Student: The target is tyrosine-protein kinase HCK-like from Saccoglossus kowalevskii.

Target sequence: GRLPVRWMAPESILDGVYTNKSDVWSCGIVLWEIETLGGVPYNAMSTQEVIESVQHGYRMPRPDKCHQDMFSAMELCWADNPERRPTFQKLTKILQVILDGDK

Starting nanobody, numbered sequentially along the chain: QVQLQESGGGLVQAGGSLRLSCAASGRGVRNFAMGWFRQAPGKEREFVAAIDGSGDETNYADSVKGRFTISRDNAKNTVYLQMNSLKPEDTAVYYCAAGFDPDTPDLFIYWGQGTQVTVSS

A model of the two together, with the target as the first chain:
């Protein structure tokens, strides 16, 4: 099978490093998929283009129907420096704030 | 999605007091942590104070502890910063902000346009 490059953090692609913070990156991609109702991450790009572009700071834009607060959560998950990404505990709190605001 | 408008800035003599207000509107505004940040000319924006959605948890920068008090009135969707014992080094543009957690300045994502506070000696 092929590596799931489109869901992988840059350090995982480049250095083979997998941590709780690289999992948080992947969670951000899953949030994006949810907000696009099953869209393919980086759909217009080849695998090689994704690898190159993400390493140099490219990030997917906000989906058309995605509220800014949910997109901000995705952007936090996609910080280039893994230490600046939220922990899963913090991400859970972020998502709870967003979901409670929708009521 | 959230809009923030500050008021209450102005000129005050050292030792004086001011109360800043921030009117907040938008979806889910009562659930957000609210905070105040400030930026002096030529300096980076710095955290001042924050309060969680319920008003139960507050956080203050060391430089303002004991002098500044943050509070919120969720019936009016308004956040306040009471600034006492003002010093010339408190001179800055003060920004209201909304975010996910009062303990984490990087998680503030909505910002007002700012209000000038000038403290003369």
């Amino acid at each position: 099978g092929r590596l799931p490059v489109r869901w992988m953090a840059p350090e995982s692609i480049l250095d083979g490093v997998y941590t709780n913070k690289s999992d948080v990156w992947s969670c951000g991609i899953v949030l994006w998929e949810i907000e696009t109702l099953g869209g393919v991450p980086y759909n217009a790009m080849s695998t090689q283009e994704v690898i190159e572009s993400v390493q140099h700071g490219y990030r997917m834009p906000r989906p058309d129907k995605c509220h800014q607060d949910m997109f901000s959560a995705m952007e936090l998950c996609w910080a280039d420096n893994p230490e600046r990404r939220p922990t899963f505990q913090k991400l859970t709190k972020i998502l709870q704030v967003i979901l409670d605001g929708d009521k | 999605q959230v809009q923030l408008q500050e008021s209450g800035g102005g000129l005050v003599q050292a030792g004086g007091s001011l109360r800043l207000s921030c009117a907040a509107s938008g979806r889910g505004v009562r659930n957000f942590a609210m905070g105040w940040f400030r930026q002096a000319p030529g300096k980076e924006r710095e955290f001042v104070a924050a309060i969680d959605g319920s008003g139960d948890e507050t956080n203050y920068a060391d430089s303002v502890k004991g002098r500044f008090t943050i509070s919120r009135d969720n019936a009016k969707n308004t956040v306040y910063l009471q600034m006492n014992s003002l010093k010339p080094e408190d001179t800055a543009v003060y920004y209201c902000a909304a975010g996910f957690d009062p303990d984490t300045p990087d998680l503030f994502i909505y910002w007002g346009q700012g209000t000038q506070v000038t403290v003369s000696s």

All structures and outcomes here are computed predictions, not measurements.

The first design makes Asn31Lys and Phe100Met. In CDR1, Asn31 hydrogen-bonds to the backbone of target Asp100; in CDR3, Phe100 rests against target Asp69, Leu76, Ile94, Val97 and Ile98. Does binding improve?

Tutor: No, predicted binding declines, so the start remains the running best. No reliable pose emerges. Methionine may fill that largely hydrophobic patch less well than a ring, but either change could be responsible.

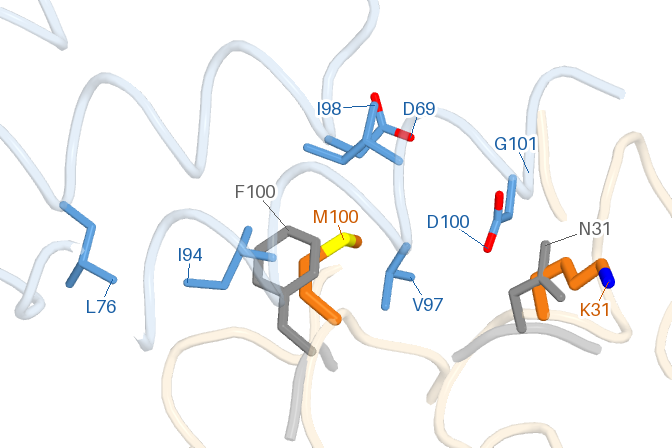
Phe100Met and Asn31Lys near target Leu76, Ile94, Val97 and Asp100, with old side chains gray, new ones orange and target residues blue. Dashes in these pictures mark polar contacts in a single prediction; the description keeps to bonds found in a majority of the models.

Student: Binder Asp101 forms salt bridges with target Lys90 and Lys93. How does the Asp101Thr design compare?

Tutor: It is predicted to bind more weakly. Its placement is uncertain, but neutral threonine cannot form salt bridges, which probably explains the loss.

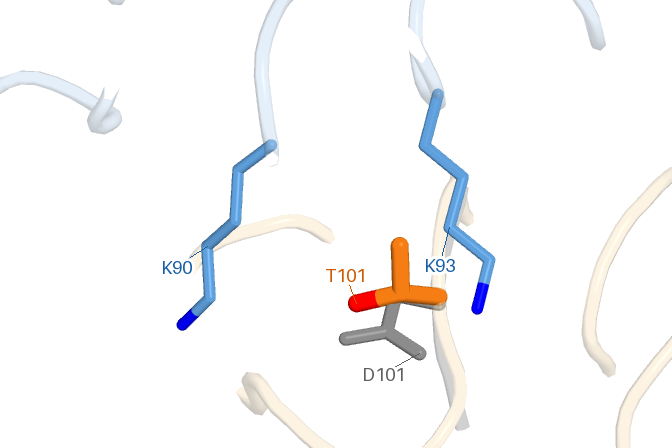
Asp101Thr beside target Lys90 and Lys93.

Student: Binder Phe32 touches target Val97. Would Phe32Leu, with Asp101Ala at the lysine-pairing position, strengthen binding?

Tutor: No, it is expected to weaken, with no dependable pose. Losing the ring, the charge or both may matter.

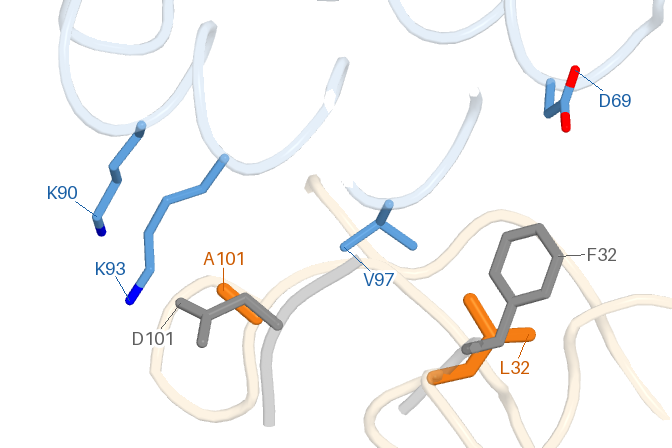
Asp101Ala and Phe32Leu with target Asp69, Lys90, Lys93 and Val97.

Student: Binder Arg27 touches target His67 and pairs with target Asp102, Asp106 pairs with target Arg84, and Tyr110 hydrogen-bonds to target Asp69's backbone. Should Arg27Asn, Asp106Asn and Tyr110Val together be avoided?

Tutor: Yes, modelled binding drops. The new contacts are unclear, though giving up two salt bridges and an aromatic ring is a plausible cost.

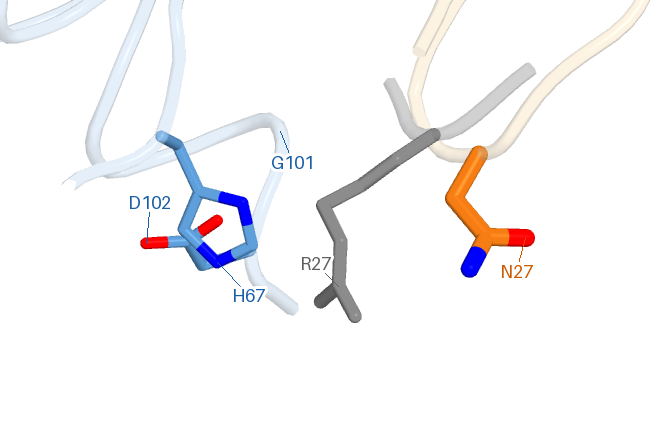
Arg27Asn, overlaid on the earlier pose, near target His67, Gly101 and Asp102.

Student: Next come Arg27Ser, Gly28Tyr and Leu107Pro. Besides that arginine, they replace Gly28, which grazes target Gly101, and Leu107, which contacts target Leu76, Lys90 and Ile94. Is binding better?

Tutor: No, computed binding falls, and the pose is unresolved. Proline might distort CDR3, but its effect is not isolated.

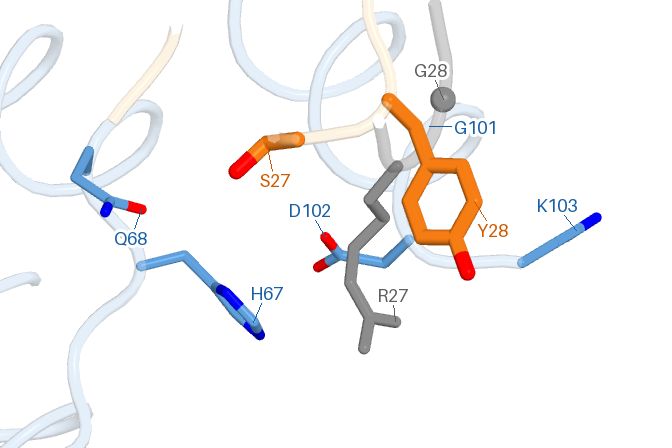
Arg27Ser and Gly28Tyr near target His67, Gly101 and Asp102.

Student: How does the binder fare with Gly28Asn, beside target Gly101, and Tyr110Asn, at the hydrogen bond to target Asp69?

Tutor: It is predicted to bind less tightly than the running best. There is no trustworthy pose, but asparagine may be too short to reach where tyrosine does.

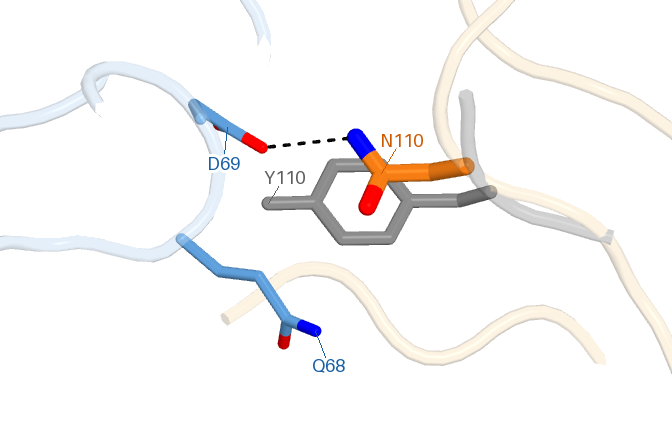
Tyr110Asn with target Gln68 and Asp69.

Student: If Phe32Val alone replaces the ring against target Val97, does binding get stronger?

Tutor: No, it weakens in the prediction. The geometry is uncertain; valine is hydrophobic too, but probably cannot fill the ring's space.

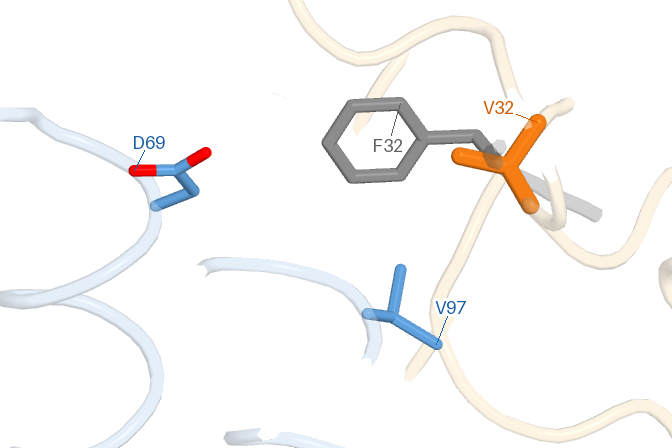
Phe32Val near target Asp69 and Val97.

Student: Should Gly28Met with Phe100Trp be avoided? The glycine only brushes target Gly101, while the phenylalanine covers the patch around target Ile94.

Tutor: Yes, predicted binding drops, and the start is still the running best. No clear pose forms. Tryptophan may be too bulky, or the loop may need glycine's flexibility.

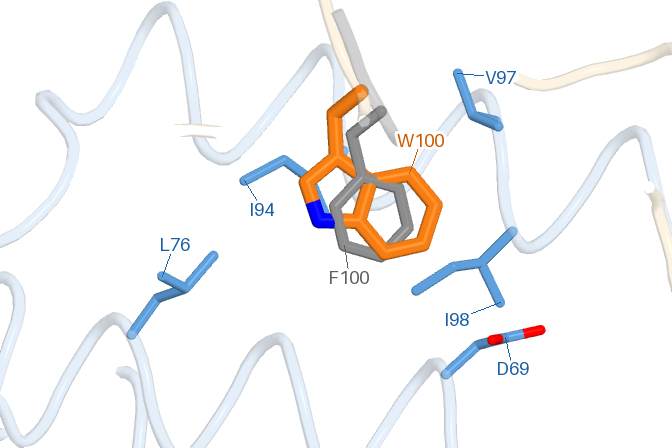
Phe100Trp among target Asp69, Leu76, Ile94, Val97 and Ile98.

Student: Asp106Tyr removes the salt bridge to target Arg84, and Leu107Phe replaces the leucine against target Leu76, Lys90 and Ile94. Does binding improve?

Tutor: Yes, predicted binding improves greatly, and both changes carry forward. Tyr106 lies against target Arg84, while Phe107 keeps leucine's partners and adds target Pro86. Binder Asp101 loses target Lys93, and binder Thr104 loses its hydrogen bond to target Lys90. Broader aromatic packing probably outweighs those losses, though neither change can be credited alone.

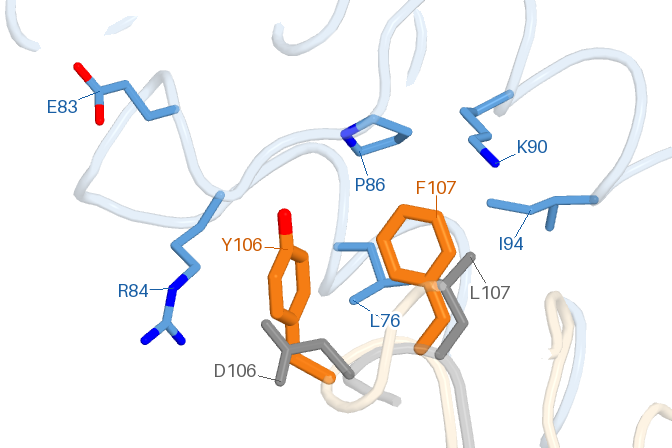
Leu107Phe and Asp106Tyr with target Leu76, Arg84, Pro86, Lys90 and Ile94.

Student: Describe the design with Asp56Arg in CDR2, plus Pro102Lys and Ile109Val. The first two positions have no steady target contact; Ile109 touches target Asp69 and Ser72.

Tutor: It is modelled to bind more tightly and becomes the running best. Val109 meets target Ser72 and Leu76, and binder Phe100 also gains target Ser72. The smaller side chain may let CDR3 settle against the helix, but the added positive charge could also contribute.

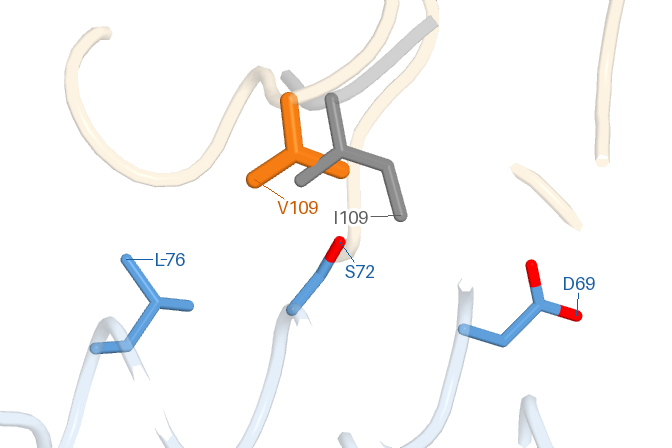
Ile109Val beside target Asp69, Ser72 and Leu76.

Student: Now binder Asn31 touches target Asp100, Asp101 pairs with target Lys90, and Tyr110 contacts target Gln68 and hydrogen-bonds to target Asp69. Would Asn31Thr, Asp101Pro and Tyr110Trp strengthen binding?

Tutor: No, expected binding weakens sharply, without a reliable pose. Losing both the acid and the tyrosine hydroxyl may strip away polar anchors.

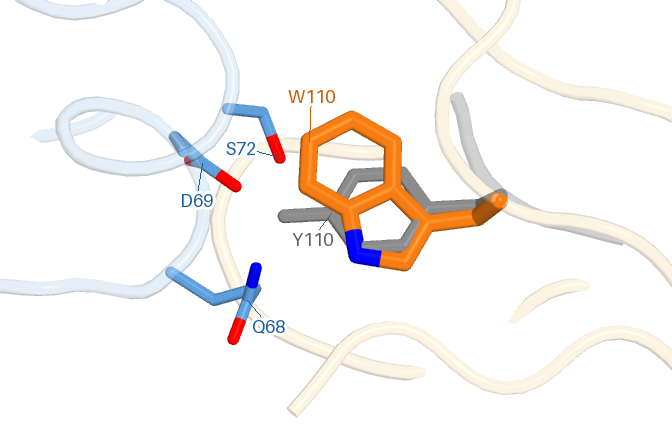
Tyr110Trp, overlaid on the earlier pose, near target Gln68, Asp69 and Ser72.

Student: Should Arg27Ser, Asp101Trp and Val109Leu be avoided? Arg27 touches target His67 and bridges to target Asp69 and Asp102; binder Asp101 pairs with target Lys90, and Val109 meets target Ser72 and Leu76.

Tutor: Yes, computed binding drops steeply. The pose is uncertain, so lost salt bridges and crowding by larger side chains are only possible causes.

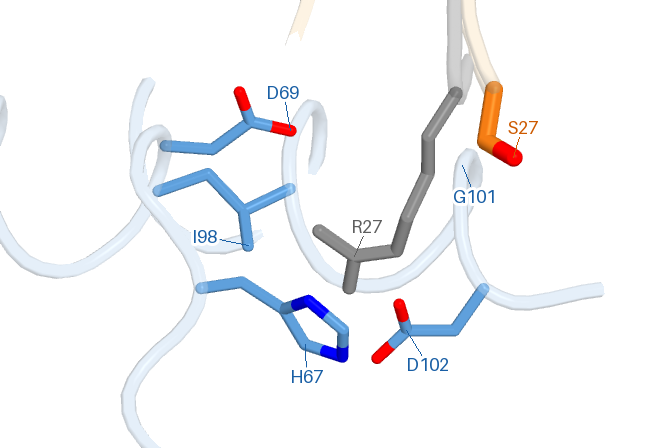
Arg27Ser, overlaid on the earlier pose, near target His67, Asp69 and Asp102.

Student: Does Arg27Tyr alone, giving up those same arginine contacts, improve binding?

Tutor: No, predicted binding is on a par, and arginine stays. Tyr27 lies against target Gly101 and Asp102 and hydrogen-bonds to the latter's backbone, which may offset the lost salt bridges.

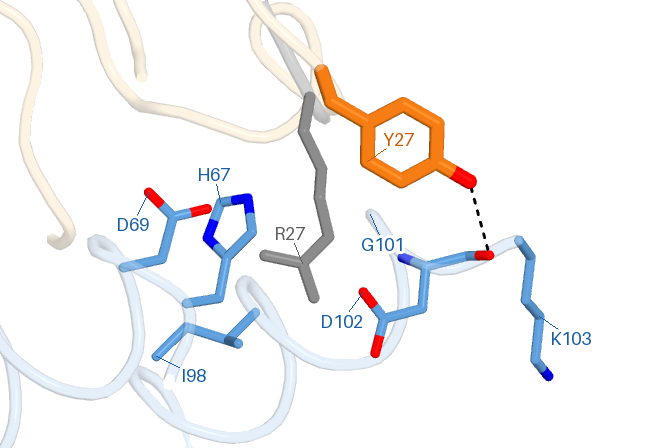
Arg27Tyr with target His67, Asp69, Gly101 and Asp102.

Student: Arg30 in CDR1 makes no lasting target contact. How does Arg30Ser compare?

Tutor: It is predicted to bind more tightly and is carried forward. Ser30 has no steady contact either, but binder Phe32 regains target Val97, while binder Arg27 leaves target His67. The loop may shift, though the contacts do not clearly explain the gain.

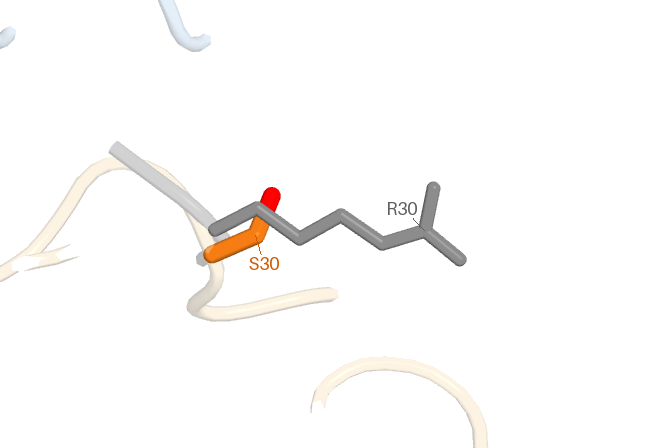
Arg30Ser, with no target residue close enough to draw.

Student: Would Asn31Tyr, Phe100Met and Phe107Ile strengthen binding? Asn31 now hydrogen-bonds to target Val97's backbone and touches target Asp100 and Gly101; both phenylalanines cover the patch around target Leu76 and Ile94.

Tutor: No, modelled binding becomes far weaker, with no settled pose. Removing both rings probably hollows out the interface, and tyrosine may not fit at position 31.

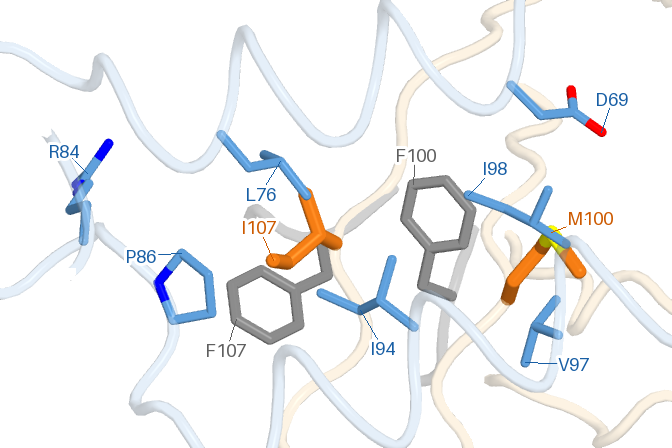
Phe100Met and Phe107Ile, overlaid on the earlier pose, near target Leu76, Pro86, Ile94 and Val97.

Student: Binder Arg27 pairs with target Asp69, and Thr104 just grazes target Lys90. Should Arg27Asp with Thr104Tyr be avoided?

Tutor: Yes, predicted binding drops greatly. Tyr104 rests against target Lys90, but Asp27 has no steady partner. The acidic target surface may repel aspartate, although the tyrosine could share the blame.

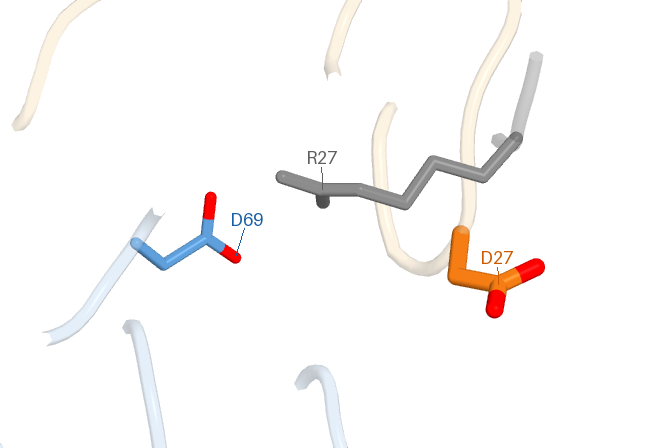
Arg27Asp with target Asp69.

Student: Do Asp101Glu, Asp103Ser and Tyr106Asp improve binding? Asp101 pairs with target Lys90, Asp103 has no stable contact, and Tyr106 lies against target Arg84.

Tutor: No, computed binding declines sharply. Yet Glu101 keeps its salt bridge, Asp106 forms one with target Arg84, and binder Thr104 regains its hydrogen bond to target Lys90. Tyrosine's broad face may suit that arginine better than an opposite charge does, but the other changes prevent a firm conclusion.

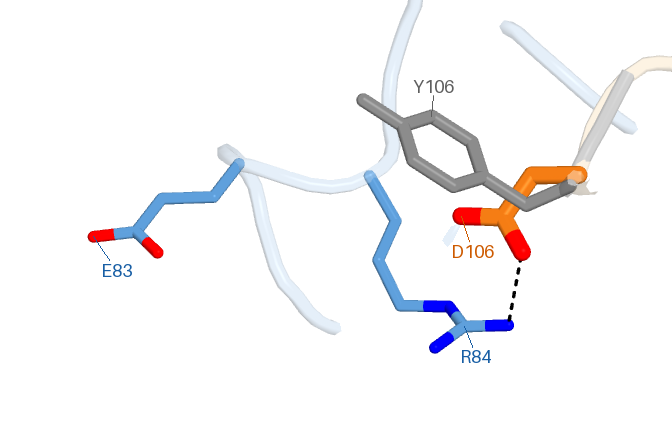
Tyr106Asp beside target Glu83 and Arg84.

Student: Describe Phe32Tyr, which adds a hydroxyl to the ring touching target Val97.

Tutor: It is expected to bind more weakly. Tyr32 hydrogen-bonds to target Asp69 instead, and binder Tyr110 loses a bond to that residue. Binder Gln1 leaves target Gln68, while Arg27 regains target His67. Given the leucine and valine designs, this site seems to prefer a wholly nonpolar ring.

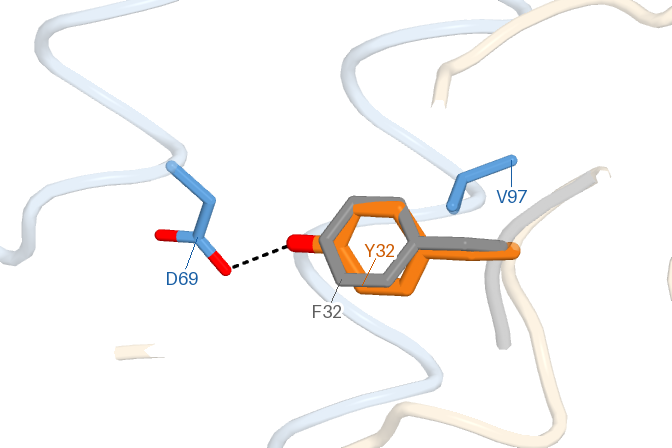
Phe32Tyr with target Asp69 and Val97.

Student: Binder Tyr110 touches target Gln68 and hydrogen-bonds to both backbone and side chain of target Asp69. Would Tyr110His strengthen binding?

Tutor: No, predicted binding weakens. His110 keeps only the side-chain bond, and binder Val109 loses target Leu76. The shorter ring probably cannot span tyrosine's contacts.

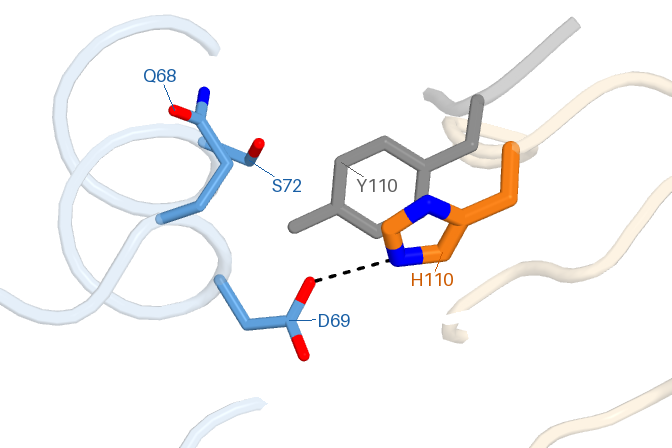
Tyr110His near target Gln68, Asp69 and Ser72.

Student: Which design is best overall?

Tutor: The one carrying Arg30Ser, Asp56Arg, Pro102Lys, Asp106Tyr, Leu107Phe and Ile109Val. It is predicted to bind far better than the start, with a confidently modelled interface.

Its sequence: QVQLQESGGGLVQAGGSLRLSCAASGRGVSNFAMGWFRQAPGKEREFVAAIDGSGRETNYADSVKGRFTISRDNAKNTVYLQMNSLKPEDTAVYYCAAGFDKDTPYFFVYWGQGTQVTVSS

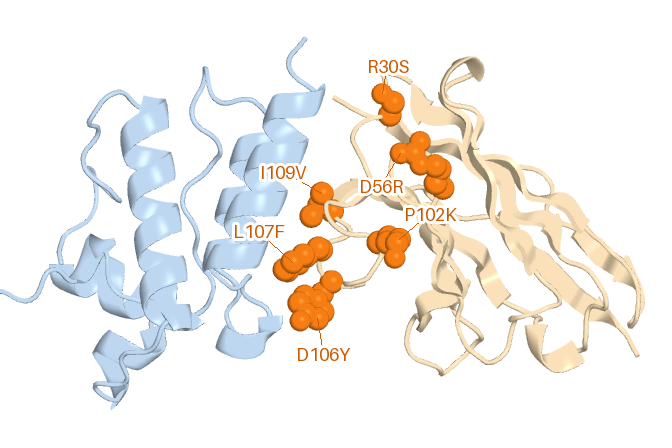
The whole final complex, with the target pale blue, the binder pale orange and side chains that differ from the start as orange spheres.

Student: What does this target want from a binder?

Tutor: The predictions favor a hydrophobic CDR3 core. Binder Phe100 and Phe107 together cover target Leu76, Pro86, Ile94, Val97 and Ile98, with compact Val109 by target Ser72 and aromatic Tyr106 against target Arg84. That evidence comes from combined changes, so individual shares are uncertain.

Around the core, single changes support Asp101 to pair with target Lys90, Phe32 against target Val97, and Tyr110 to hydrogen-bond with target Asp69. Binder position 27 accepts arginine or tyrosine, and position 30 does better with serine than arginine.

The predictions argue against neutralizing binder Asp101, shrinking Phe32 or Tyr110, or adding a hydroxyl to Phe32. Less directly, they also disfavor replacing the core phenylalanines or placing an acid at binder position 27 or 106.